The surface this binder covers is a stretch of short helices and loops with exposed valine, leucine and proline side chains, bordered by charged and aromatic groups. It belongs to the target, a DUF2829 domain-containing protein from Enterobacteriaceae. The binder is a helical miniprotein of 92 residues.

Target sequence: MNVSLVDILDKLQPGRRVPARRSAWHLPYIVFLERRGNDLIALNPVTEDSVTLSPESLLATDWEYC

Starting binder: MTKEEYRETFLNKIKLPEKVADLLAEVVMLAFKKNNIEKIIEKLKEIYKILKEGNIEVPSSKVFRKRLGKKGYRKVIANSIKYIYSVYNELQ

Co-folded model of the target and the binder:
């Protein structure tokens, strides 16, 4: 089910993380999206290192929960 | 890239409406540098409202690639996401 990034973020509770991906990405690419205090953090799900979401990804409407 | 460089790219190469280009450049600065999730959400909602009212589709990955070229696309994308597809899913 495709949603916008903002749709995911509106439901993201403080201190929580959710696995998500874009339909445009090759399987198996996912990130954890996390509300950390006042920050939006995207994380590599294996290493938990921060990753940067591109402007294309910030604007995209092909996000899905994993 | 600076905020103004992002704005000019979105406006002049991607061909977004001027207000949308302004807002998206602000979202990029918030996401990359001085983060604020509530402001990111609000600005993205405003972008979607402007695009919907103008009957403008959200640009696809193909539009970004076509209008920026290979080097421009890499510069705007900044980082590709790399990780092992299945670790989270295998732990479920």
């Amino acid at each position: 089910m495709n949603v916008s990034l903002v749709d995911i973020l509106d439901k993201l509770q403080p201190g929580r993380r959710v696995p998500a991906r874009r339909s445009a990405w090759h399987l198996p690419y996912i990130v954890f999206l996390e509300r950390r205090g006042n920050d939006l953090i995207a994380l590599n799900p294996v290493t938990e290192d921060s990753v940067t979401l591109s402007p294309e990804s910030l604007l995209a409407t092909d996000w899905e929960y994993c | 890239m600076t905020k103004e460089e992002y704005r000019e790219t979105f406006l002049n190469k991607i061909k977004l409406p001027e207000k949308v280009a302004d807002l998206l450049a602000e979202v990029v600065m918030l996401a990359f540098k001085k983060n604020n999730i509530e402001k990111i959400i609000e600005k993205l909602k405003e972008i979607y409202k402007i695009l919907k009212e103008g009957n403008i589709e959200v640009p696809s990955s193909k539009v970004f690639r076509k209008r920026l070229g290979k080097k421009g696309y890499r510069k705007v994308i900044a980082n590709s996401i790399k990780y092992i597809y299945s670790v989270y899913n295998e732990l479920q």

All structures and binding effects here are computed rather than measured, and may be mistaken.

At the start, binder helices 1 and 2 rest against target Pro55, with helix 2 also covering Leu58 and Leu59. Helix 3 runs past target Val6 and Leu9, and helices 4 and 5 meet target Glu56. Each design is made from and compared with the reference, the best design so far.

## Design 1: K34G and E38D

Binder Lys34, in a loop, has no stable partner, and Glu38 in helix 3 only grazes target Arg35 and Asn38. Would K34G with E38D be a gain or a loss for binding?

Prediction: Neither one. Asp38 forms a salt bridge with target Arg35, while Gly34 just brushes target Asp39 and Leu40, and binder Asn35 loses its hold on both. These changes may cancel, and the starting binder remains the reference.

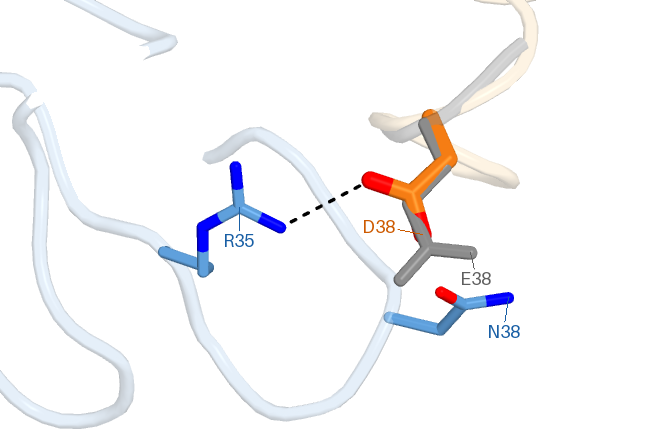
E38D beside target Arg35 and Asn38, with the old side chain gray, the new one orange and target residues blue. In every panel, a dashed line is a polar contact in that particular model; a bond that most other predictions lack is treated as absent in the text.

## Design 2: K34G and N35K

Next to the unengaged Lys34, binder Asn35 lies against target Asp39 and Leu40 and hydrogen-bonds to the latter's backbone. Does K34G with N35K leave binding unchanged?

Prediction: No, binding goes up, and both substitutions carry forward. Lys35 pairs with target Asp39, while Gly34 and binder Asn36 make backbone hydrogen bonds with target Leu40 and Asn38, respectively. Glycine's flexibility and lysine's charge may together settle the loop, but neither is tested alone.

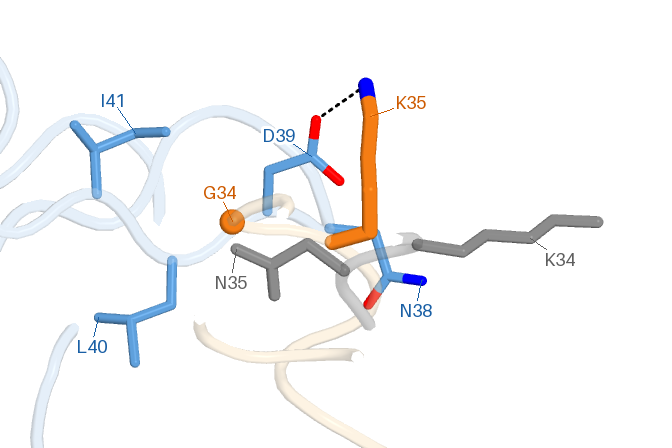
K34G and N35K with target Asn38, Asp39, Leu40 and Ile41.

## Design 3: P59I

Binder Pro59, in the loop before helix 4, rests on target Leu59. Would the P59I variant bind more weakly than the reference, or more strongly?

Prediction: Much more weakly, most likely. No reliable bound arrangement emerges. Isoleucine is also nonpolar, so the missing ingredient may be proline's ring and its restraint on the backbone.

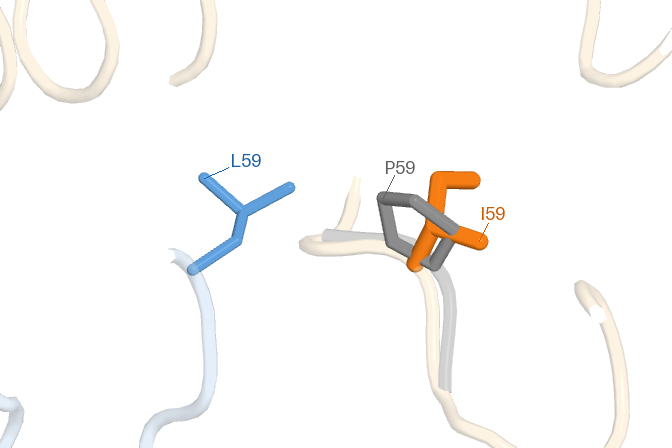
Binder substitution P59I beside target Leu59.

## Design 4: A31L

Binder Ala31 in helix 2 touches target Leu58. Is A31L likely to be harmful to binding?

Prediction: Yes, likely very harmful. The binder can no longer be placed with confidence. A space that suits alanine's methyl group is probably too tight for leucine.

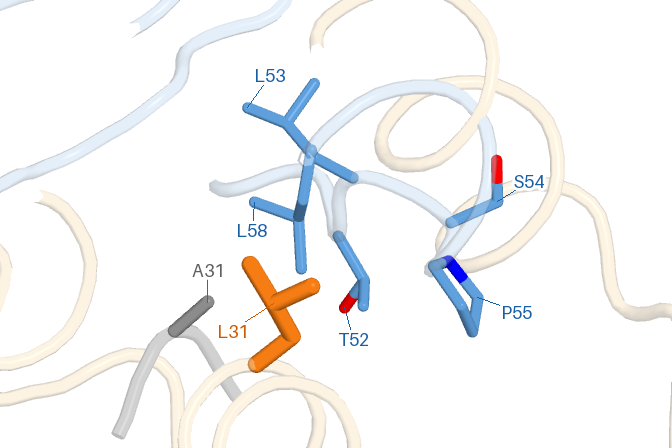
A31L laid onto the reference pose, near target Thr52, Pro55 and Leu58.

## Design 5: E90Q

In this reference, binder Glu90 in helix 6 leans on target Val46. Would E90Q be a gain or a loss for binding?

Prediction: A large loss. The modelled complex becomes uncertain. Glutamine keeps the size and removes the charge, and a contact with valine does not explain why that should matter.

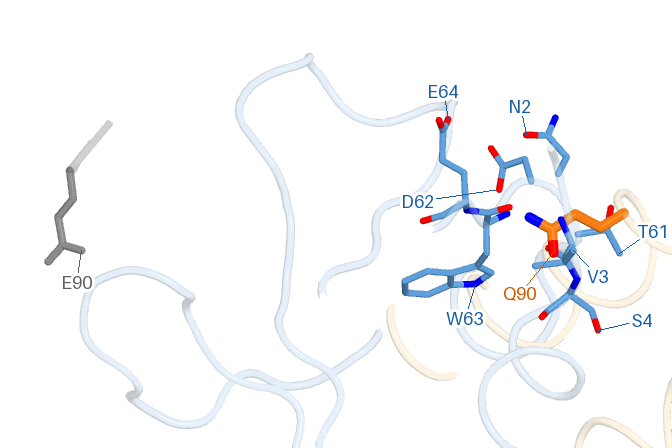
E90Q laid onto the reference pose, with target Asn2 to Ser4 and Thr61 to Glu64.

## Design 6: K82D

Binder Lys82, also in helix 6, makes no lasting contact with the target. Does K82D leave binding unchanged?

Prediction: No, binding goes up sharply, and this becomes the reference. Asp82 forms a salt bridge with target Arg22 and hydrogen bonds with Ser54 and Ser57, while binder Ile81 settles against target Trp25 and Val51. A short carboxylate seems to suit this cluster of hydrogen-bond donors well enough to outweigh the like charge of nearby target Glu56.

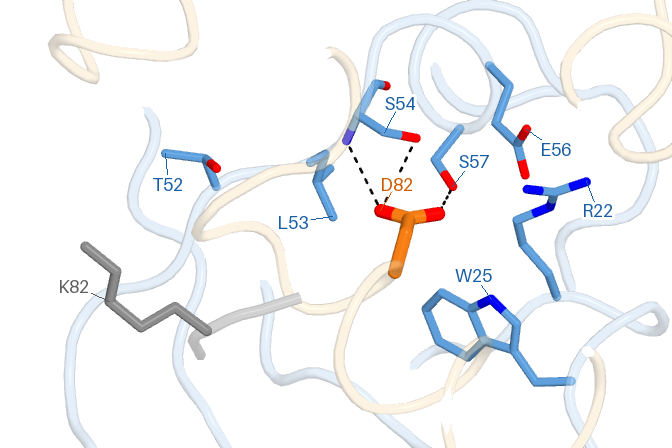
K82D with target Arg22, Ser54, Glu56 and Ser57, the old binder laid onto the new pose.

## Design 7: L44A

Binder Leu44 in helix 3 sits against target Val6. Would the L44A variant bind more weakly than the reference, or more strongly?

Prediction: Far more weakly, most likely. No dependable placement is found. Trimming leucine to alanine probably leaves a gap in the hydrophobic packing, and may also loosen the binder's own fold.

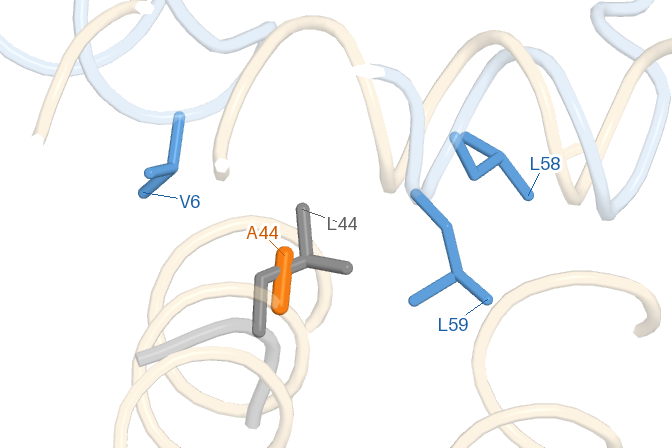
L44A laid onto the reference pose, with target Val6, Leu58 and Leu59.

## Design 8: I37L

Binder Ile37 in helix 3 nestles among target Leu9, Arg35, Asn38 and Leu40, sharing a backbone hydrogen bond with Asn38. Is I37L likely to harm binding?

Prediction: Yes, likely harmful. Leu37 keeps the hydrogen bond and most neighbours, trading packing against target Asn38 for Asp39. Farther off, binder Asn89 loses its hydrogen bond to target Tyr29. Isoleucine's branching may fit better, though such similar contacts leave the cause unclear.

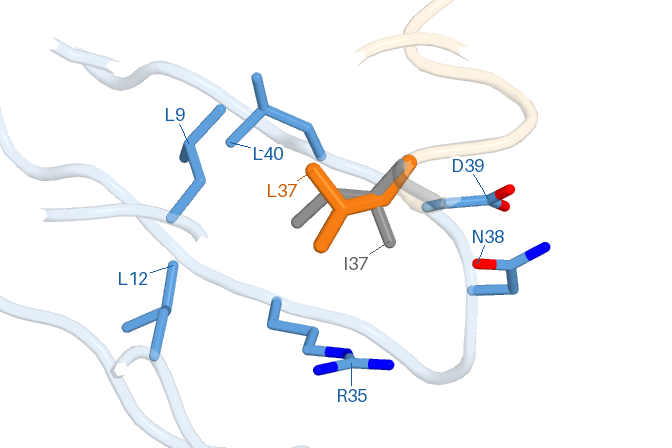
I37L among target Leu9, Leu12, Arg35, Asn38, Asp39 and Leu40.

## Design 9: Y85M

Binder Tyr85 in helix 6 meets target Trp25 and Tyr29 and hydrogen-bonds to the backbone of Ile30. Would Y85M be a gain or a loss for binding?

Prediction: Neither one, so tyrosine stays. Met85 lies against target Leu27 and Tyr29, while binder residues 88 and 89 lose interactions with Tyr29. A flexible nonpolar chain appears to be an adequate stand-in for the ring.

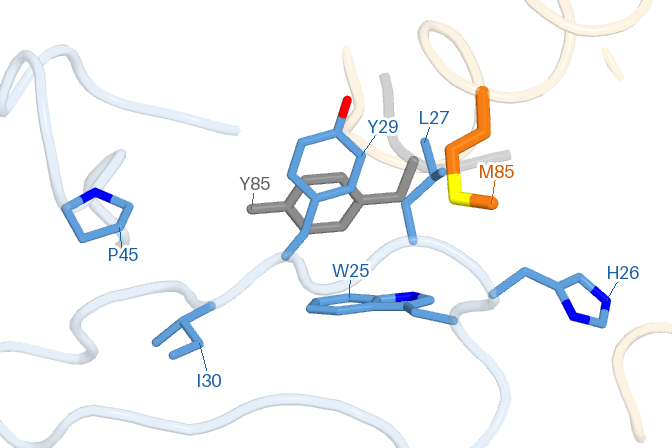
Y85M with target Trp25, Leu27, Tyr29 and Ile30.

## Design 10: Y48E and Y88F

Binder Tyr48 in helix 3 touches target Ser4, Val6, Leu59 and Thr61 and hydrogen-bonds to the Leu59 backbone. Binder Tyr88 in helix 6 meets target Tyr29. Does Y48E with Y88F leave binding unchanged?

Prediction: Yes, essentially unchanged, and neither is kept. Glu48 only skims target Ser4 and Val6, Phe88 still meets Tyr29, and binder Ile40 gains contact with target Leu40. Tyr48 may contribute less than its contacts suggest, although the paired substitutions could offset each other.

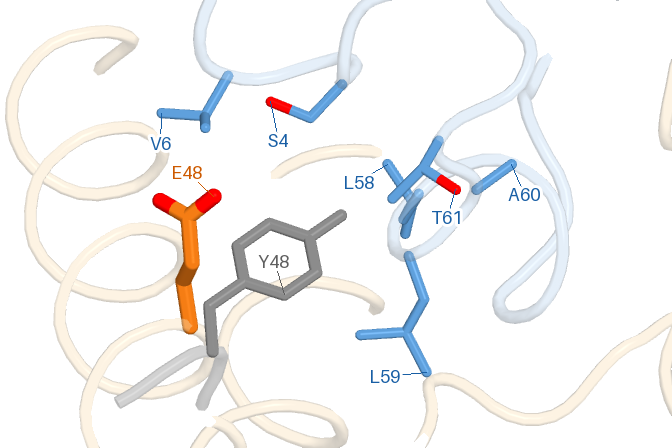
Y48E with target Ser4, Val6, Leu59 and Thr61.

## Design 11: N89T

Binder Asn89 in helix 6 touches and hydrogen-bonds to target Tyr29. Would the N89T variant bind more weakly than the reference, or more strongly?

Prediction: Probably neither; they are roughly equal, and asparagine stays. Thr89 contacts target His26 instead, suggesting that the hydrogen bond is dispensable.

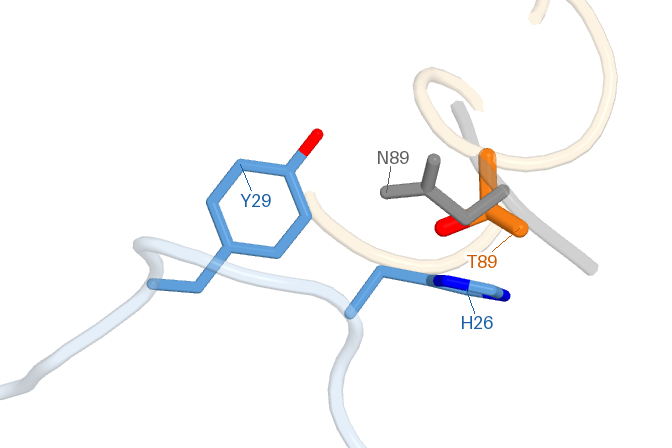
N89T beside target His26 and Tyr29.

## Design 12: L44E

Binder Leu44 offers target Val6 a nonpolar partner on helix 3. Is L44E likely to be harmful to binding?

Prediction: Yes, likely severely harmful. No convincing complex results. Burying a carboxylate against valine would cost it its water without offering a compensating partner. Together with L44A, this suggests a need for both bulk and hydrophobicity.

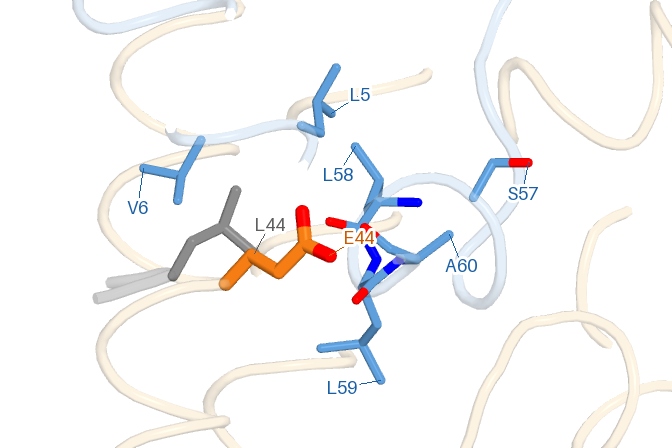
L44E laid onto the reference pose, near target Val6, Leu58 and Leu59.

## Design 13: E90D

In the present reference, binder Glu90 in helix 6 has no regular target partner. Would E90D be a gain or a loss for binding?

Prediction: Neither one, and glutamate stays. Asp90 is equally unengaged. Keeping the negative charge may be what separates this from E90Q, but the references differ and the contacts offer no explanation.

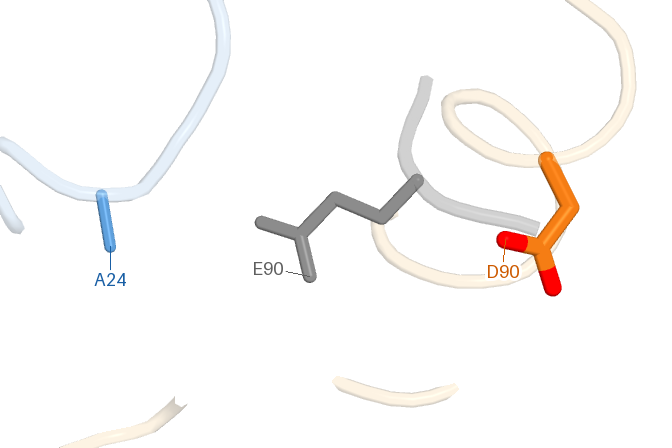
E90D with target Ala24.

## Design 14: P59L

The binder's loop residue Pro59 still rests on target Leu59. Does P59L leave binding unchanged?

Prediction: No, binding goes down. The new leucine finds no stable contact, binder Ser61 loses its hydrogen bond to target Arg22, and binder Tyr73 no longer presses against target Glu56. As with P59I, removing proline may disturb a loop that positions other contacts.

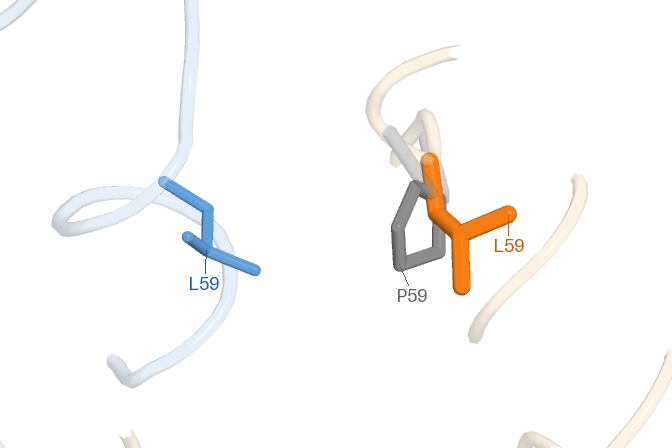
Binder substitution P59L beside target Leu59.

## Design 15: D82N

Binder Asp82 links helix 6 to target Arg22, Ser54 and Ser57. Would the D82N variant bind more weakly than the reference, or more strongly?

Prediction: Much more weakly, most likely. The binder's position becomes uncertain. Asparagine has a similar shape and can hydrogen-bond, but cannot form the salt bridge. Since lysine also fares far worse than aspartate, negative charge appears central here.

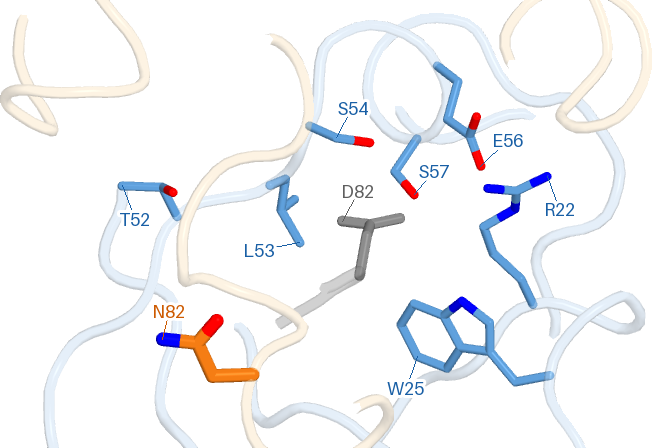
D82N laid onto the reference pose, with target Arg22, Ser54, Glu56 and Ser57.

## Design 16: Y85K

Binder Tyr85 reaches from helix 6 to target Trp25, Tyr29 and Ile30. Is Y85K likely to harm binding?

Prediction: No, likely neutral, and the reference stands. Lys85 makes no lasting contact, and binder Ile81 leaves target Trp25 and Val51, while binder Tyr83 picks up Val51. With methionine also tolerated, this part of the interface seems able to rearrange at little cost.

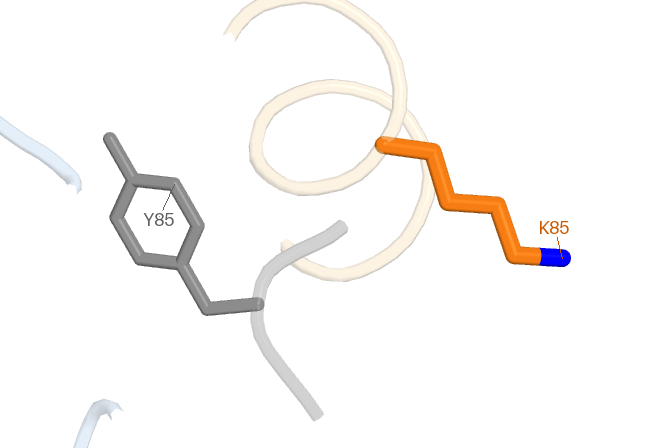
Y85K with the old binder laid onto the new pose and no target residue near enough to draw.

## Design 17: Y48R

Binder Tyr48 in helix 3 spans target Ser4, Val6, Leu59 and Thr61. Would Y48R be a gain or a loss for binding?

Prediction: A gain, and this becomes the reference. Arg48 gives up the tyrosine's contacts for a salt bridge with target Asp7. A long, positive side chain plausibly suits this acidic target helix, which also carries Asp10. Glutamate, tried alongside Y88F, could make no such pair.

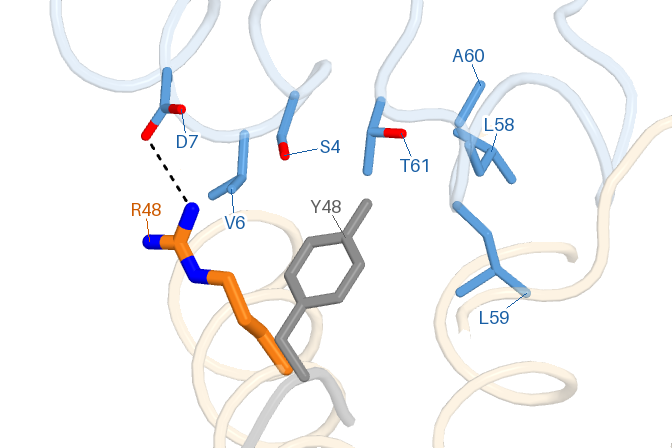
Y48R with target Ser4, Val6, Asp7, Leu59 and Thr61.

## Design 18: F64V

Binder Phe64 in helix 4 lies against target Glu56. Does F64V leave binding unchanged?

Prediction: No, binding drops steeply. Val64 has no consistent target contact, and binder Val58, Pro59 and Tyr73 lose packing against target Thr61, Leu59 and Glu56, respectively. New contacts at binder residues 80 to 82 do not compensate. The large ring probably braces this whole region.

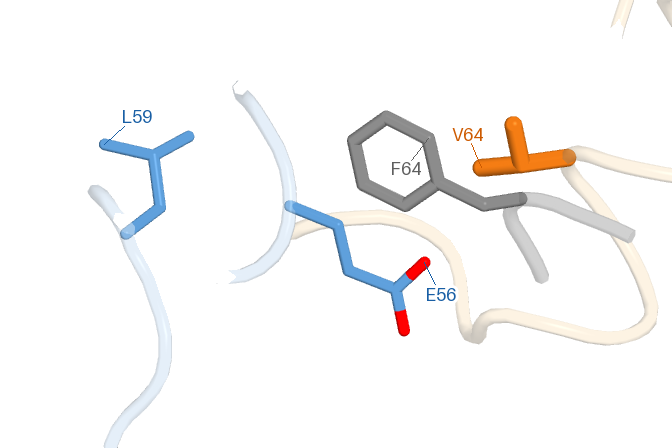
F64V with target Glu56 and Leu59.

## Design 19: E38D

Binder Glu38 in helix 3 now forms a salt bridge with target Arg35. Would the E38D variant bind more weakly than the reference, or more strongly?

Prediction: Probably neither; they are roughly equal, and glutamate stays. Asp38 preserves the salt bridge, so either chain length seems to serve.

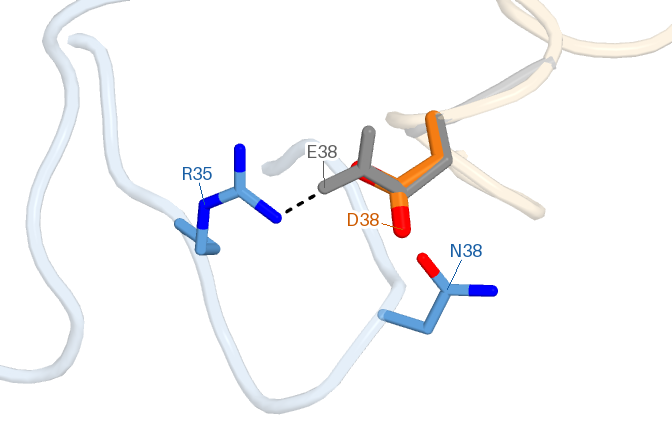
E38D beside target Arg35 and Asn38.

## What the target wants

Design 17 ranks best overall. It carries K34G, N35K, Y48R and K82D, and its predicted binding is far better than that of the starting binder.

Final sequence: MTKEEYRETFLNKIKLPEKVADLLAEVVMLAFKGKNIEKIIEKLKEIRKILKEGNIEVPSSKVFRKRLGKKGYRKVIANSIDYIYSVYNELQ

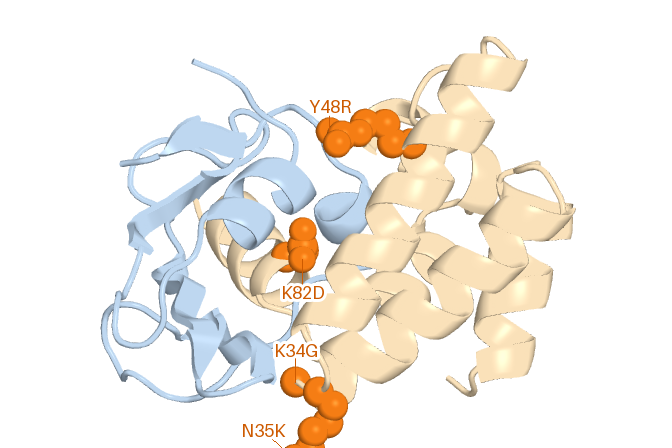
The whole final complex, with the target pale blue, the binder pale orange and side chains that differ from the start as orange spheres.

The predictions favor well-placed charges: aspartate at binder position 82, facing target Arg22, Ser54 and Ser57, and arginine at 48, facing target Asp7. They also favor binder Gly34 and Lys35 together, in a loop that bonds to the target backbone at Asn38 and Leu40, although the lysine's salt bridge is absent from the final model.

For packing, they favor a small alanine at binder position 31, isoleucine at 37, a bulky nonpolar leucine at 44, proline at 59 and a phenylalanine ring at 64. Binder positions 85, 88 and 89 appear more forgiving, and 38 and 90 accept either acidic residue.

They argue against enlarging binder Ala31, swapping Ile37 for leucine, shrinking or charging Leu44, replacing Pro59 with a branched side chain, trimming Phe64, or neutralizing Asp82 or, for less clear reasons, Glu90.